# Fitting a minibinder to a STAS/SEC14 domain protein

The surface covered by the binder was a largely hydrophobic helix, the loop following it and the edge of a neighbouring strand, with several lysines around the border. It belongs to a STAS/SEC14 domain-containing protein from Nitrospirota, and the sequence may represent just one domain.

Target sequence: MSGKFEIEVKGSVIIAHYEGEMDSTLVNDSAAQIEELLNSTEANKILYDTLKMSKPPMKLALQMKSFDARIKSKVVKSATVVPGAATALKASIAFVLSKHHKVFHNDYDGAVAWLNA

Starting binder, a three-helix design of 93 residues: SEEEEREAARLLRRFNRIRDRLHREREEVERRRGEEDEEELEEAEELFRRRFISLVQEDSTLEELKKAIDRAEREVDRLERRFRRRRRRRRRR

This is the structural model for those sequences.
């Protein structure tokens, strides 16, 4: 049941695919790898794909938001894709004033399009 | 439940419209460089941030989120009316 992630770079976008249960180790390990890719490639956009992830505790969701805010100087746009509408609503509310981040409800292709626009 | 997901989806669409309206006013204020409008918009943005962040941190129910969205809609309605009225008066003078 522990979570896992896989990160790929497609053009200017770092895509982090998550699945399973989110915990602090998963958040920290994926954040470190994303930061490495921001420093070692020309990618400047991030897609957090959580379509296969169990609903995370709110504390961990806020930890991910804090990471995204911390790297904002290196990232021109970021997006999160979530499977549930209630999760999407709460995540969207957490980013209410952000122009650089958008949450997509069960819409991976829409997130990719928005990032590349 | 399926009913809860449908309600959440409706609230999400309403919230996204409020967010887009607020962002549009931010863009207008930045373009026009109006100091009075800037202060008023900053106050509204801070209120929205504090109210909504608290609700997310508390893992609030859909009913609580709906009440906050209802209030936010009324606040954005009032804000938009005030800004539109100021812009119209400036053009007439």
């Amino acid at each position: 049941m522990s979570g896992k992630f896989e990160i790929e770079v497609k053009g200017s976008v770092i895509i982090a695919h998550y699945e399973g249960e989110m915990d602090s180790t998963l958040v920290n390990d994926s954040a470190a790898q994303i930061e490495e890719l921001l420093n070692s490639t020309e990618a400047n956009k991030i897609l957090y794909d959580t379509l296969k992830m169990s609903k995370p505790p709110m504390k961990l969701a806020l930890q991910m938001k804090s990471f995204d805010a911390r790297i904002k100087s290196k990232v021109v746009k970021s997006a999160t894709v979530v499977p549930g509408a209630a999760t999407a609503l709460k995540a969207s509310i957490a980013f209410v004033l952000s122009k650089h981040h958008k949450v997509f409800h069960n819409d991976y292709d829409g997130a990719v399009a928005w990032l590349n626009a | 439940s399926e009913e809860e997901e449908r309600e959440a989806a409706r609230l999400l669409r309403r919230f996204n419209r409020i967010r887009d309206r607020l962002h549009r006013e931010r863009e207008e204020v930045e373009r026009r460089r109006g100091e009075e409008d800037e202060e008023e918009l900053e106050e509204a943005e801070e209120l929205f941030r504090r109210r909504f962040i608290s609700l997310v941190q508390e893992d609030s129910t859909l009913e609580e989120l709906k009440k906050a969205i209802d209030r936010a809609e009324r606040e954005v309605d009032r804000l938009e009316r005030r800004f539109r009225r100021r812009r119209r008066r400036r053009r007439r003078r």

Nothing here was made or measured; all structures and binding effects are computed predictions.

At the start, the binder's first helix ran along the target from Ala85 to Lys99. Its second helix covered target Ile93, Ala94 and Leu97, and its third reached target Leu89 and Lys90. All mutations below are in the binder, and each candidate was built on and compared with the current lead, initially the starting design.

## Candidate 1: Glu30Leu and Ser60Asp

Introducing Glu30Leu and Ser60Asp lowered the predicted affinity. Glu30, in the first helix, had formed a salt bridge with target Lys99, whereas leucine found no lasting partner. Loop position 60 only grazed target Lys90 as either residue, and binder Arg19 lost contact with target Val96. The missing charge pair was a plausible cause, though the mutations were not separated.

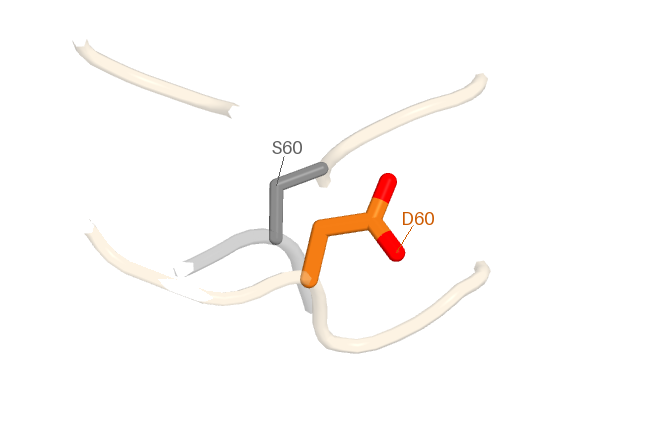
Ser60Asp, with the old side chain gray and the new one orange; target residues, blue in these close-ups, are too distant to be drawn here. Throughout, dashed lines are the polar contacts of just the one model drawn; the discussion ignores those that don't recur across predictions.

## Candidate 2: Phe15Leu

The main point about Phe15Leu was that it strengthened the modelled interaction. In the first helix, phenylalanine had rested against target Leu89, Ser92, Ile93 and Val96. Leucine gave up Leu89 and kept the rest. Added contact therefore could not explain the gain; perhaps a smaller, more adaptable hydrophobic side chain let the helices fit together more comfortably. This became the current lead.

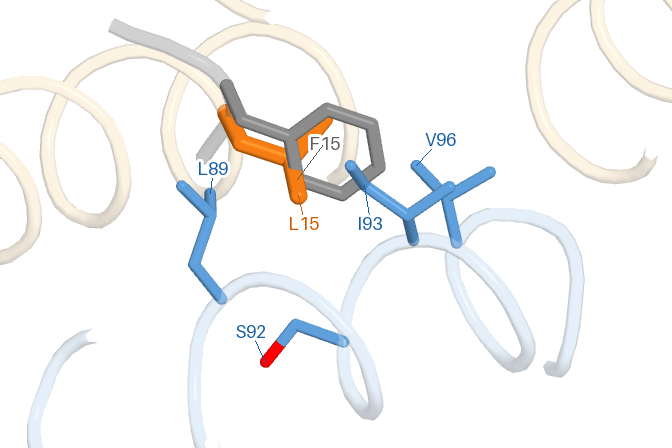
Phe15Leu beside target Leu89, Ser92, Ile93 and Val96.

## Candidate 3: Arg19Lys

As a variant of the current lead, Arg19Lys was a weaker predicted binder. Arginine, a turn beyond Leu15, had hydrogen-bonded to the backbone of target Ser98 and His101 and leaned against target Val96 and Lys102, despite sharing the latter's charge. Lysine kept those bonds and the Val96 contact, added a bond to the target's Phe95 backbone, and left Lys102. Losing the packing that arginine's longer, flat-ended side chain provided may have outweighed the relief of repulsion.

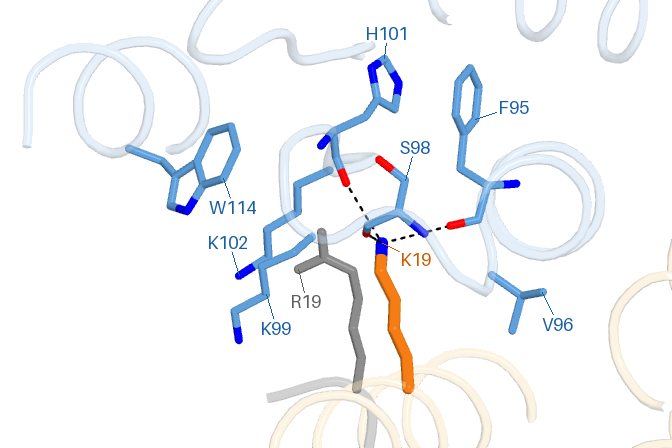
Arg19Lys among target Phe95, Val96, Ser98, Lys99, His101 and Lys102.

## Candidate 4: Arg19Lys and Ser60Ala

Combining Arg19Lys with Ser60Ala reduced the computed affinity. This time lysine touched only target Val96, with no backbone hydrogen bonds, while Ala60 stayed as peripheral to target Lys90 as serine had been. New contacts from binder Val56 to target Met58 and Leu62, and from binder Gln57 to that same leucine, evidently did not compensate.

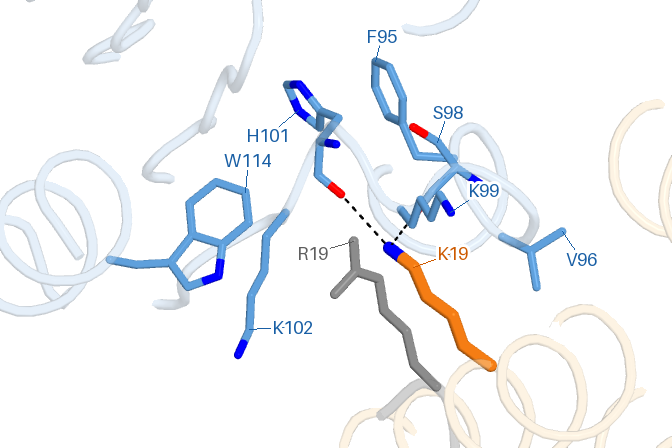
Arg19Lys near target Val96, Ser98, His101 and Lys102.

## Candidate 5: Ser60Val

Ser60Val left the predicted interaction essentially alone. Like serine, valine merely brushed target Lys90, so its extra hydrophobic surface probably had little to bury. This tolerance suggested that the other mutations mattered more in candidates 1 and 4, although aspartate and alanine were never tried here alone. The current lead stood.

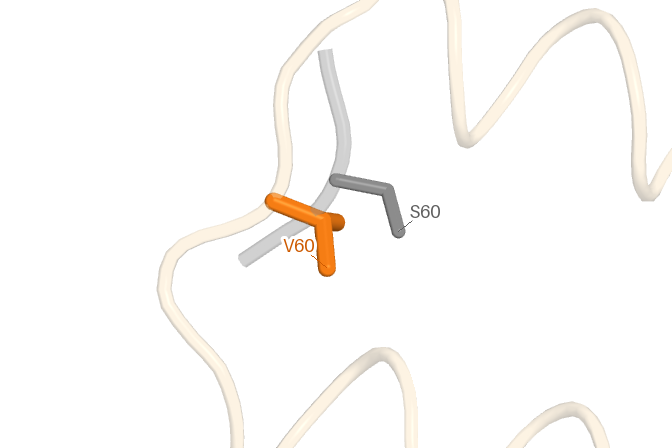
Ser60Val, with no target residue near enough to draw.

## Candidate 6: Leu11Gln

The Leu11Gln variant was predicted to bind about as well as the current lead and was not kept. Both residues reached from the first helix to target Leu89. Glutamine can plausibly lay its methylene groups against a leucine while keeping its amide in water.

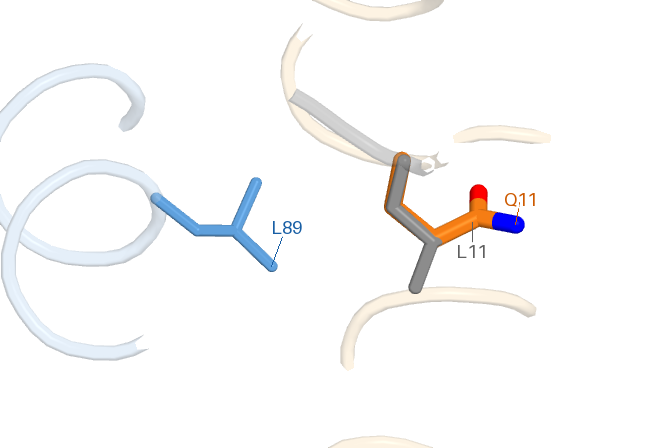
Leu11Gln next to target Leu89.

## Candidate 7: Glu45Asp

Putting Glu45Asp into the second helix lowered the expected affinity. Both acids touched target Leu97, and the variant even gained contacts from binder Phe48 to Leu97 and from binder Val56 to target Met58, so the contacts did not account for the result. Aspartate is less favorable in helices and brings its charge closer to the backbone, either of which might have contributed.

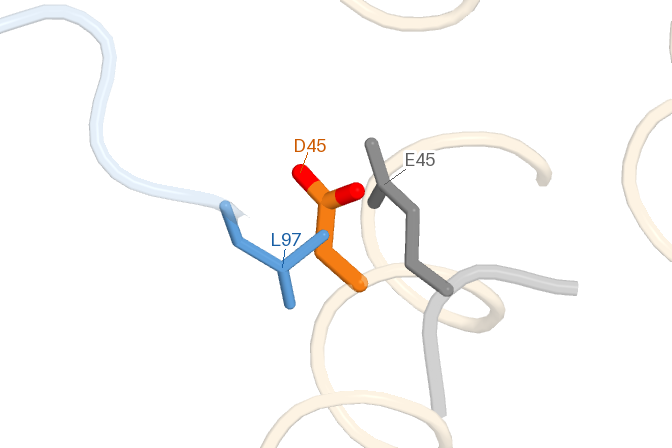
Glu45Asp next to target Leu97.

## Candidate 8: His23Ala and Glu30Ile

Together, His23Ala and Glu30Ile weakened the modelled interaction. His23, in the first helix, had hydrogen-bonded to the backbone of target Val96, Leu97 and Ser98 and rested against Lys99, the salt-bridge partner of binder Glu30. Neither replacement held on to the target. Binder Arg19 also exchanged its contact with target Val96 for a bond to the Phe95 backbone. The pair seemed to loosen the grip on the target loop, though the blame could not be divided.

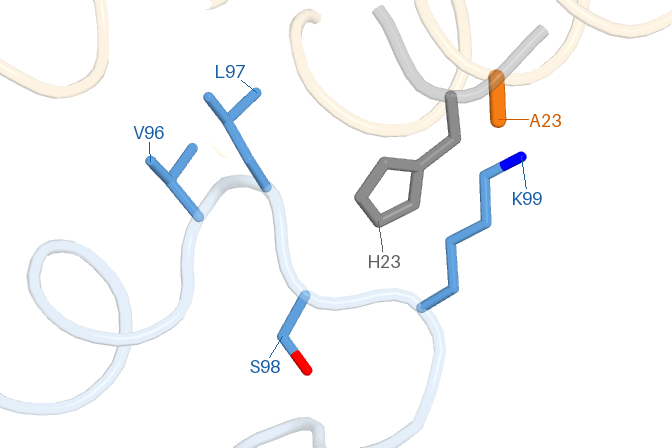
His23Ala beside target Val96, Leu97, Ser98 and Lys99.

## Candidate 9: Leu12Val and Ile69Gly

With Leu12Val and Ile69Gly, the binder matched the current lead in predicted strength and did not replace it. Valine preserved leucine's contacts from the first helix to target Ala88 and Leu89. Position 69, in the third helix, went from skimming target Leu89 to skimming Ile93.

Elsewhere, binder Asn16 reached target Lys102 and the Val103 backbone, and binder Asp20 formed a salt bridge with that lysine. Binder Ala8, Leu15 and Arg19 lost their links to target Ala86, Val96 and His101, respectively. Gains and losses may have cancelled.

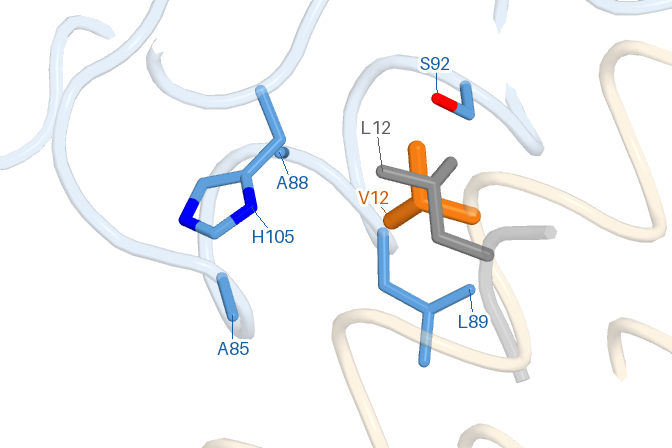
Leu12Val near target Ala85, Ala88, Leu89, Ser92 and His105.

## Candidate 10: Arg19Lys and Glu38Leu

Introducing Arg19Lys with Glu38Leu lowered the predicted affinity sharply. Lysine retained target Val96 and the bond to the His101 backbone, but lost Ser98 and Lys102. Position 38, in the second helix, did not engage the target as either residue. The drop exceeded that for Arg19Lys alone, hinting at an indirect cost of Glu38Leu, but the contacts did not explain its size.

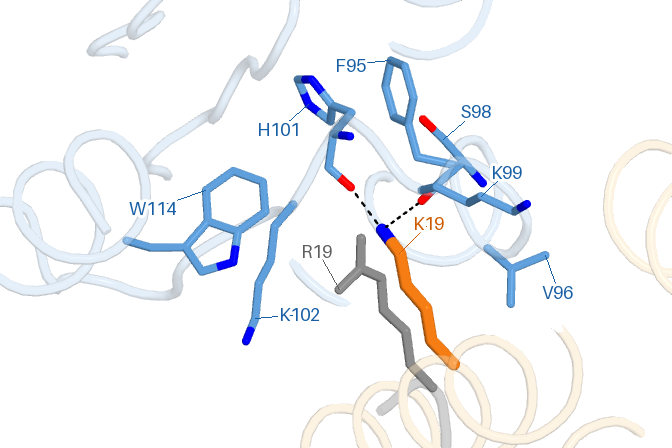
Arg19Lys facing target Val96, Ser98, His101 and Lys102.

## Candidate 11: Leu12Tyr and His23Phe

What mattered about Leu12Tyr and His23Phe was that together they strengthened the computed interaction. Tyrosine kept leucine's contacts with target Ala88 and Leu89 and extended to the strand, lying against target His105 and hydrogen-bonding to the backbone of Val103 and His105. Its ring and hydroxyl seemed well suited to a spot where hydrophobic surface meets exposed backbone. Phe23 gave up histidine's hydrogen bonds and settled against target Leu97 and Lys99.

Binder Arg19 gained a bond to the target's Val96 backbone and moved clear of Lys102. Binder Glu27 paired with target Lys99, binder Val56 reached target Leu62, and binder Glu45 left target Leu97. Neither mutation could be credited alone, and both joined Leu15 in the current lead.

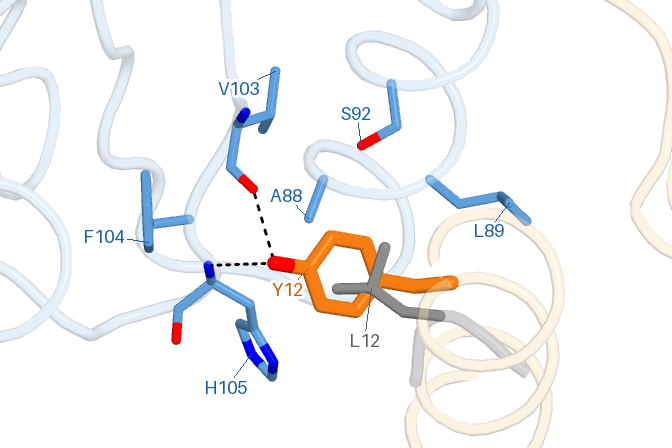
Leu12Tyr among target Ala88, Leu89, Ser92, Val103, Phe104 and His105.

## Candidate 12: Arg92Asp

As a variant of the current lead, Arg92Asp was an equally effective predicted binder and was set aside. Neither side chain in the binder's C-terminal tail made a persistent target contact, which probably explains why reversing the charge mattered so little.

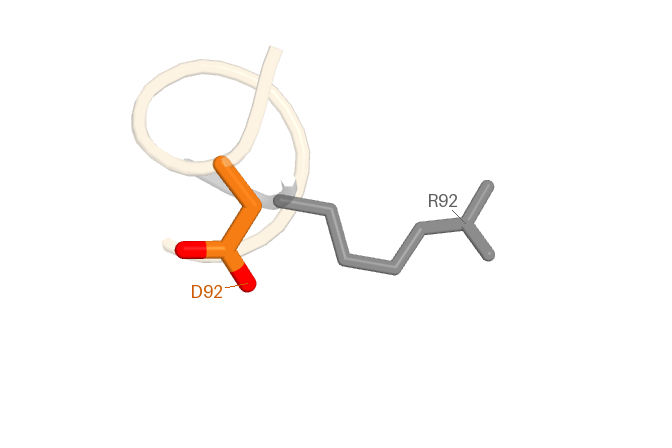
Arg92Asp, with no target residue within drawing distance.

## Candidate 13: Arg49Asn

Introducing Arg49Asn into the second helix preserved the expected affinity, leaving the current lead in place. Asparagine still touched target Leu97, suggesting that arginine's length and charge were unnecessary there. Binder Ile53 and Gln57 picked up target Lys65 and Leu62, respectively, while binder Glu5 stopped packing against target Ala85.

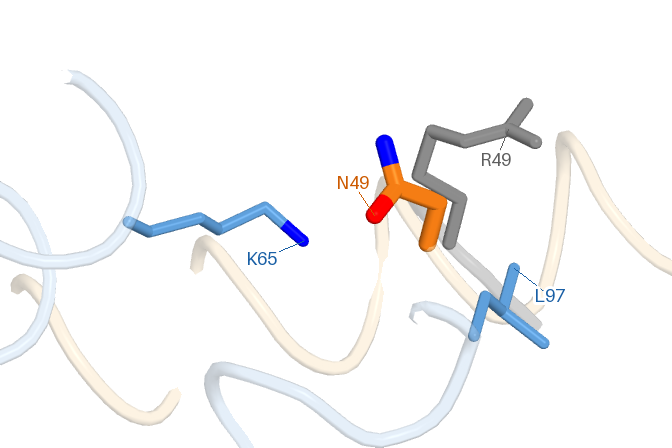
Arg49Asn with target Lys65 and Leu97.

## Candidate 14: Arg19Lys and Glu25Ala

Arg19Lys with Glu25Ala made little difference to the modelled interaction and was not carried forward. Lysine kept the contact with target Val96 and the backbone bonds to Ser98 and His101, swapping the Val96 bond for one to Phe95. Position 25, in the first helix, stayed off the target throughout. Binder Phe23 gained target Ser98, and binder Leu15 lost target Val96.

Arginine in this background no longer lay against target Lys102, so lysine may have had less to lose than before, although a contribution from Glu25Ala could not be excluded.

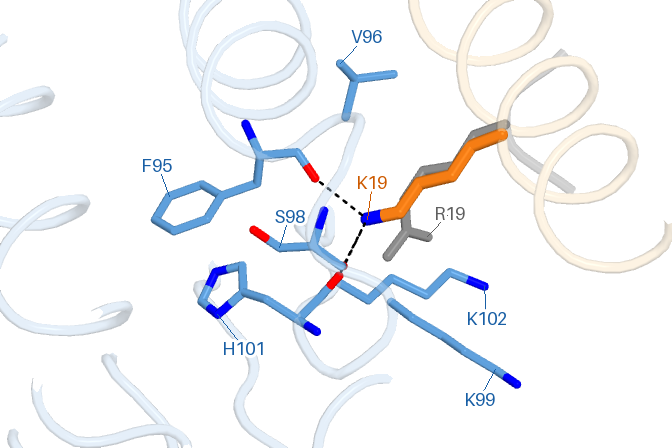
Arg19Lys alongside target Phe95, Val96, Ser98, Lys99, His101 and Lys102.

## Candidate 15: Glu27Leu

The Glu27Leu variant was on a par with the current lead in predicted binding and was not adopted. It removed this first-helix position's salt bridge with target Lys99, and leucine made no stable contact instead. Binder Phe23 added target Ser98, while binder Arg19 approached the like charge of target Lys102. The bridge appeared dispensable, as solvent-exposed ones often are.

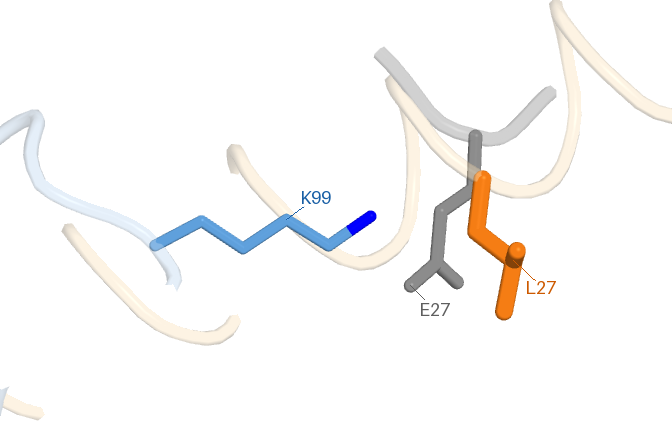
Glu27Leu near target Lys99.

## Candidate 16: Arg19Val and Phe23His

Introducing Arg19Val and Phe23His decreased the computed affinity. Valine, with no polar group, lost arginine's bonds to the target's Val96, Ser98 and His101 backbone and touched only Leu97. Histidine kept target Leu97 but lost Lys99, and did not recover its earlier hydrogen bonds.

Binder Leu22 and Glu45 gained target Leu97, and binder Phe48 gained Val96, but binder Leu15, Glu27 and Leu65 let go of target Val96, Lys99 and Lys90, respectively. Scattered new packing apparently could not replace the hold on the loop, though neither mutation was isolated.

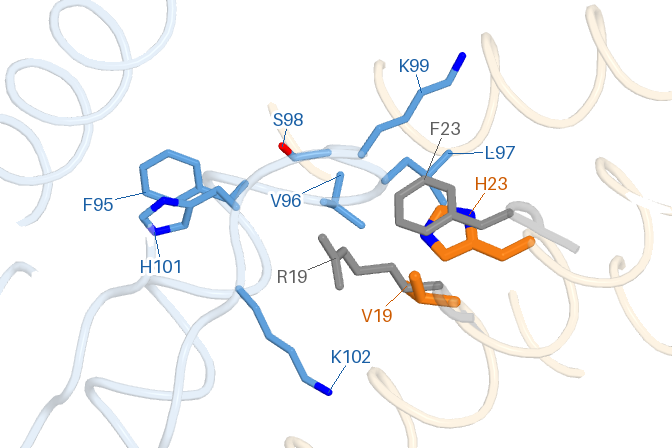
Arg19Val and Phe23His beside target Phe95, Val96, Leu97, Ser98, Lys99, His101 and Lys102.

## Candidate 17: Glu27Asp and Arg86Asn

Glu27Asp and Arg86Asn together left the predicted interaction much as it was, and the current lead stayed. The shorter acid still formed the salt bridge with target Lys99, while position 86, in the third helix, had no regular target partner before or after. Position 27 again looked permissive.

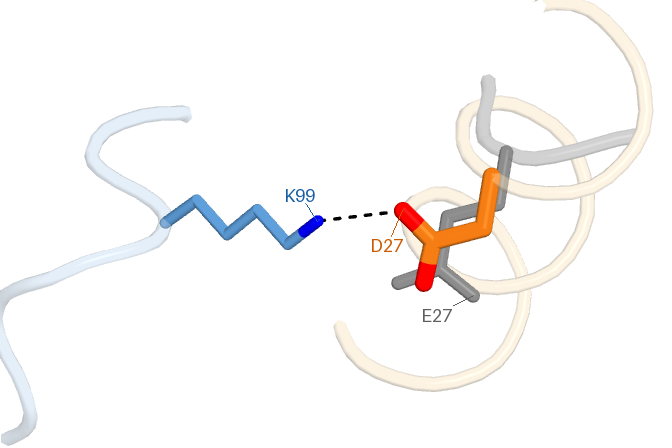
Glu27Asp near target Lys99.

## Candidate 18: Ala8Ile and Ile69Met

The variant carrying Ala8Ile and Ile69Met was a weaker predicted binder than the current lead. In the first helix, isoleucine kept alanine's contacts with target Ala85 and Ala86 and added Leu89, which position 69 only grazed as either residue. Binder Glu45 regained target Leu97, but binder Glu5 lost both its packing and its backbone hydrogen bond with target Ala85, and binder Leu65 lost target Lys90. The bulkier residue at 8 may have wedged the helices apart, although Met69 could also have contributed.

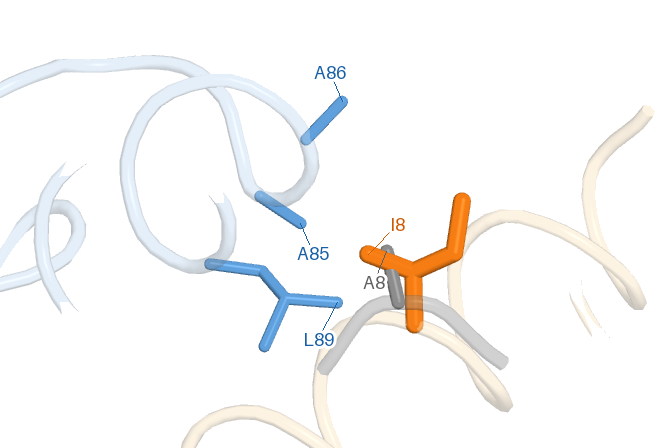
Ala8Ile against target Ala85, Ala86 and Leu89.

## The final design

The best design was candidate 11, carrying Leu12Tyr, Phe15Leu and His23Phe. Its predicted binding was far better than the starting design's, and its interface was modelled with confidence.

Final sequence: SEEEEREAARLYRRLNRIRDRLFREREEVERRRGEEDEEELEEAEELFRRRFISLVQEDSTLEELKKAIDRAEREVDRLERRFRRRRRRRRRR

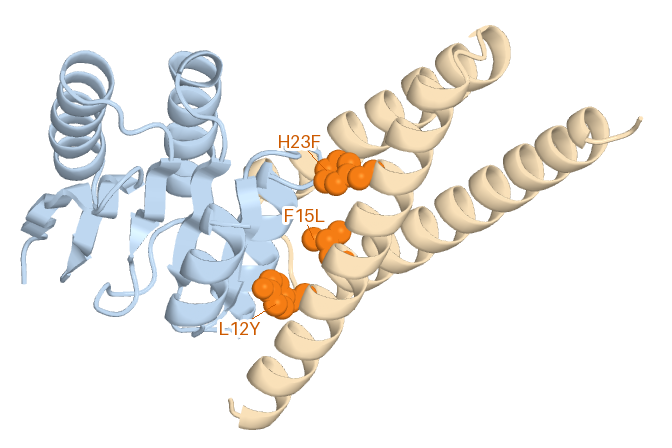
The whole final complex, with the target pale blue, the binder pale orange and the side chains that differ from the start as orange spheres.

## What this target wants from a binder

The predictions favored close hydrophobic coverage of target Leu89, Ile93 and Val96, supplied by binder Leu15, Phe52, Val56 and Leu65. Leucine was preferred to phenylalanine at 15, the only improvement traced to a single mutation. At one end, small Ala8 faced target Ala85 and Ala86 while binder Glu5 bonded to the Ala85 backbone. At the rim, binder Asp59 paired with target Lys90, though neither acid was varied.

The models also favored reaching the target's exposed backbone, with Tyr12 at the strand and a long hydrogen-bond donor, most reliably arginine, at binder position 19 for the loop. Phe23, which came in together with Tyr12, covered target Leu97 and Lys99. Binder positions 11, 27, 49, 60 and 92 each tolerated a substantial change.

The predictions argued against shortening binder Glu45 to aspartate and, less directly because these came in pairs, against adding bulk at 8, stripping the loop contacts from 19 and 23, or placing a hydrophobic residue at 30 or 38.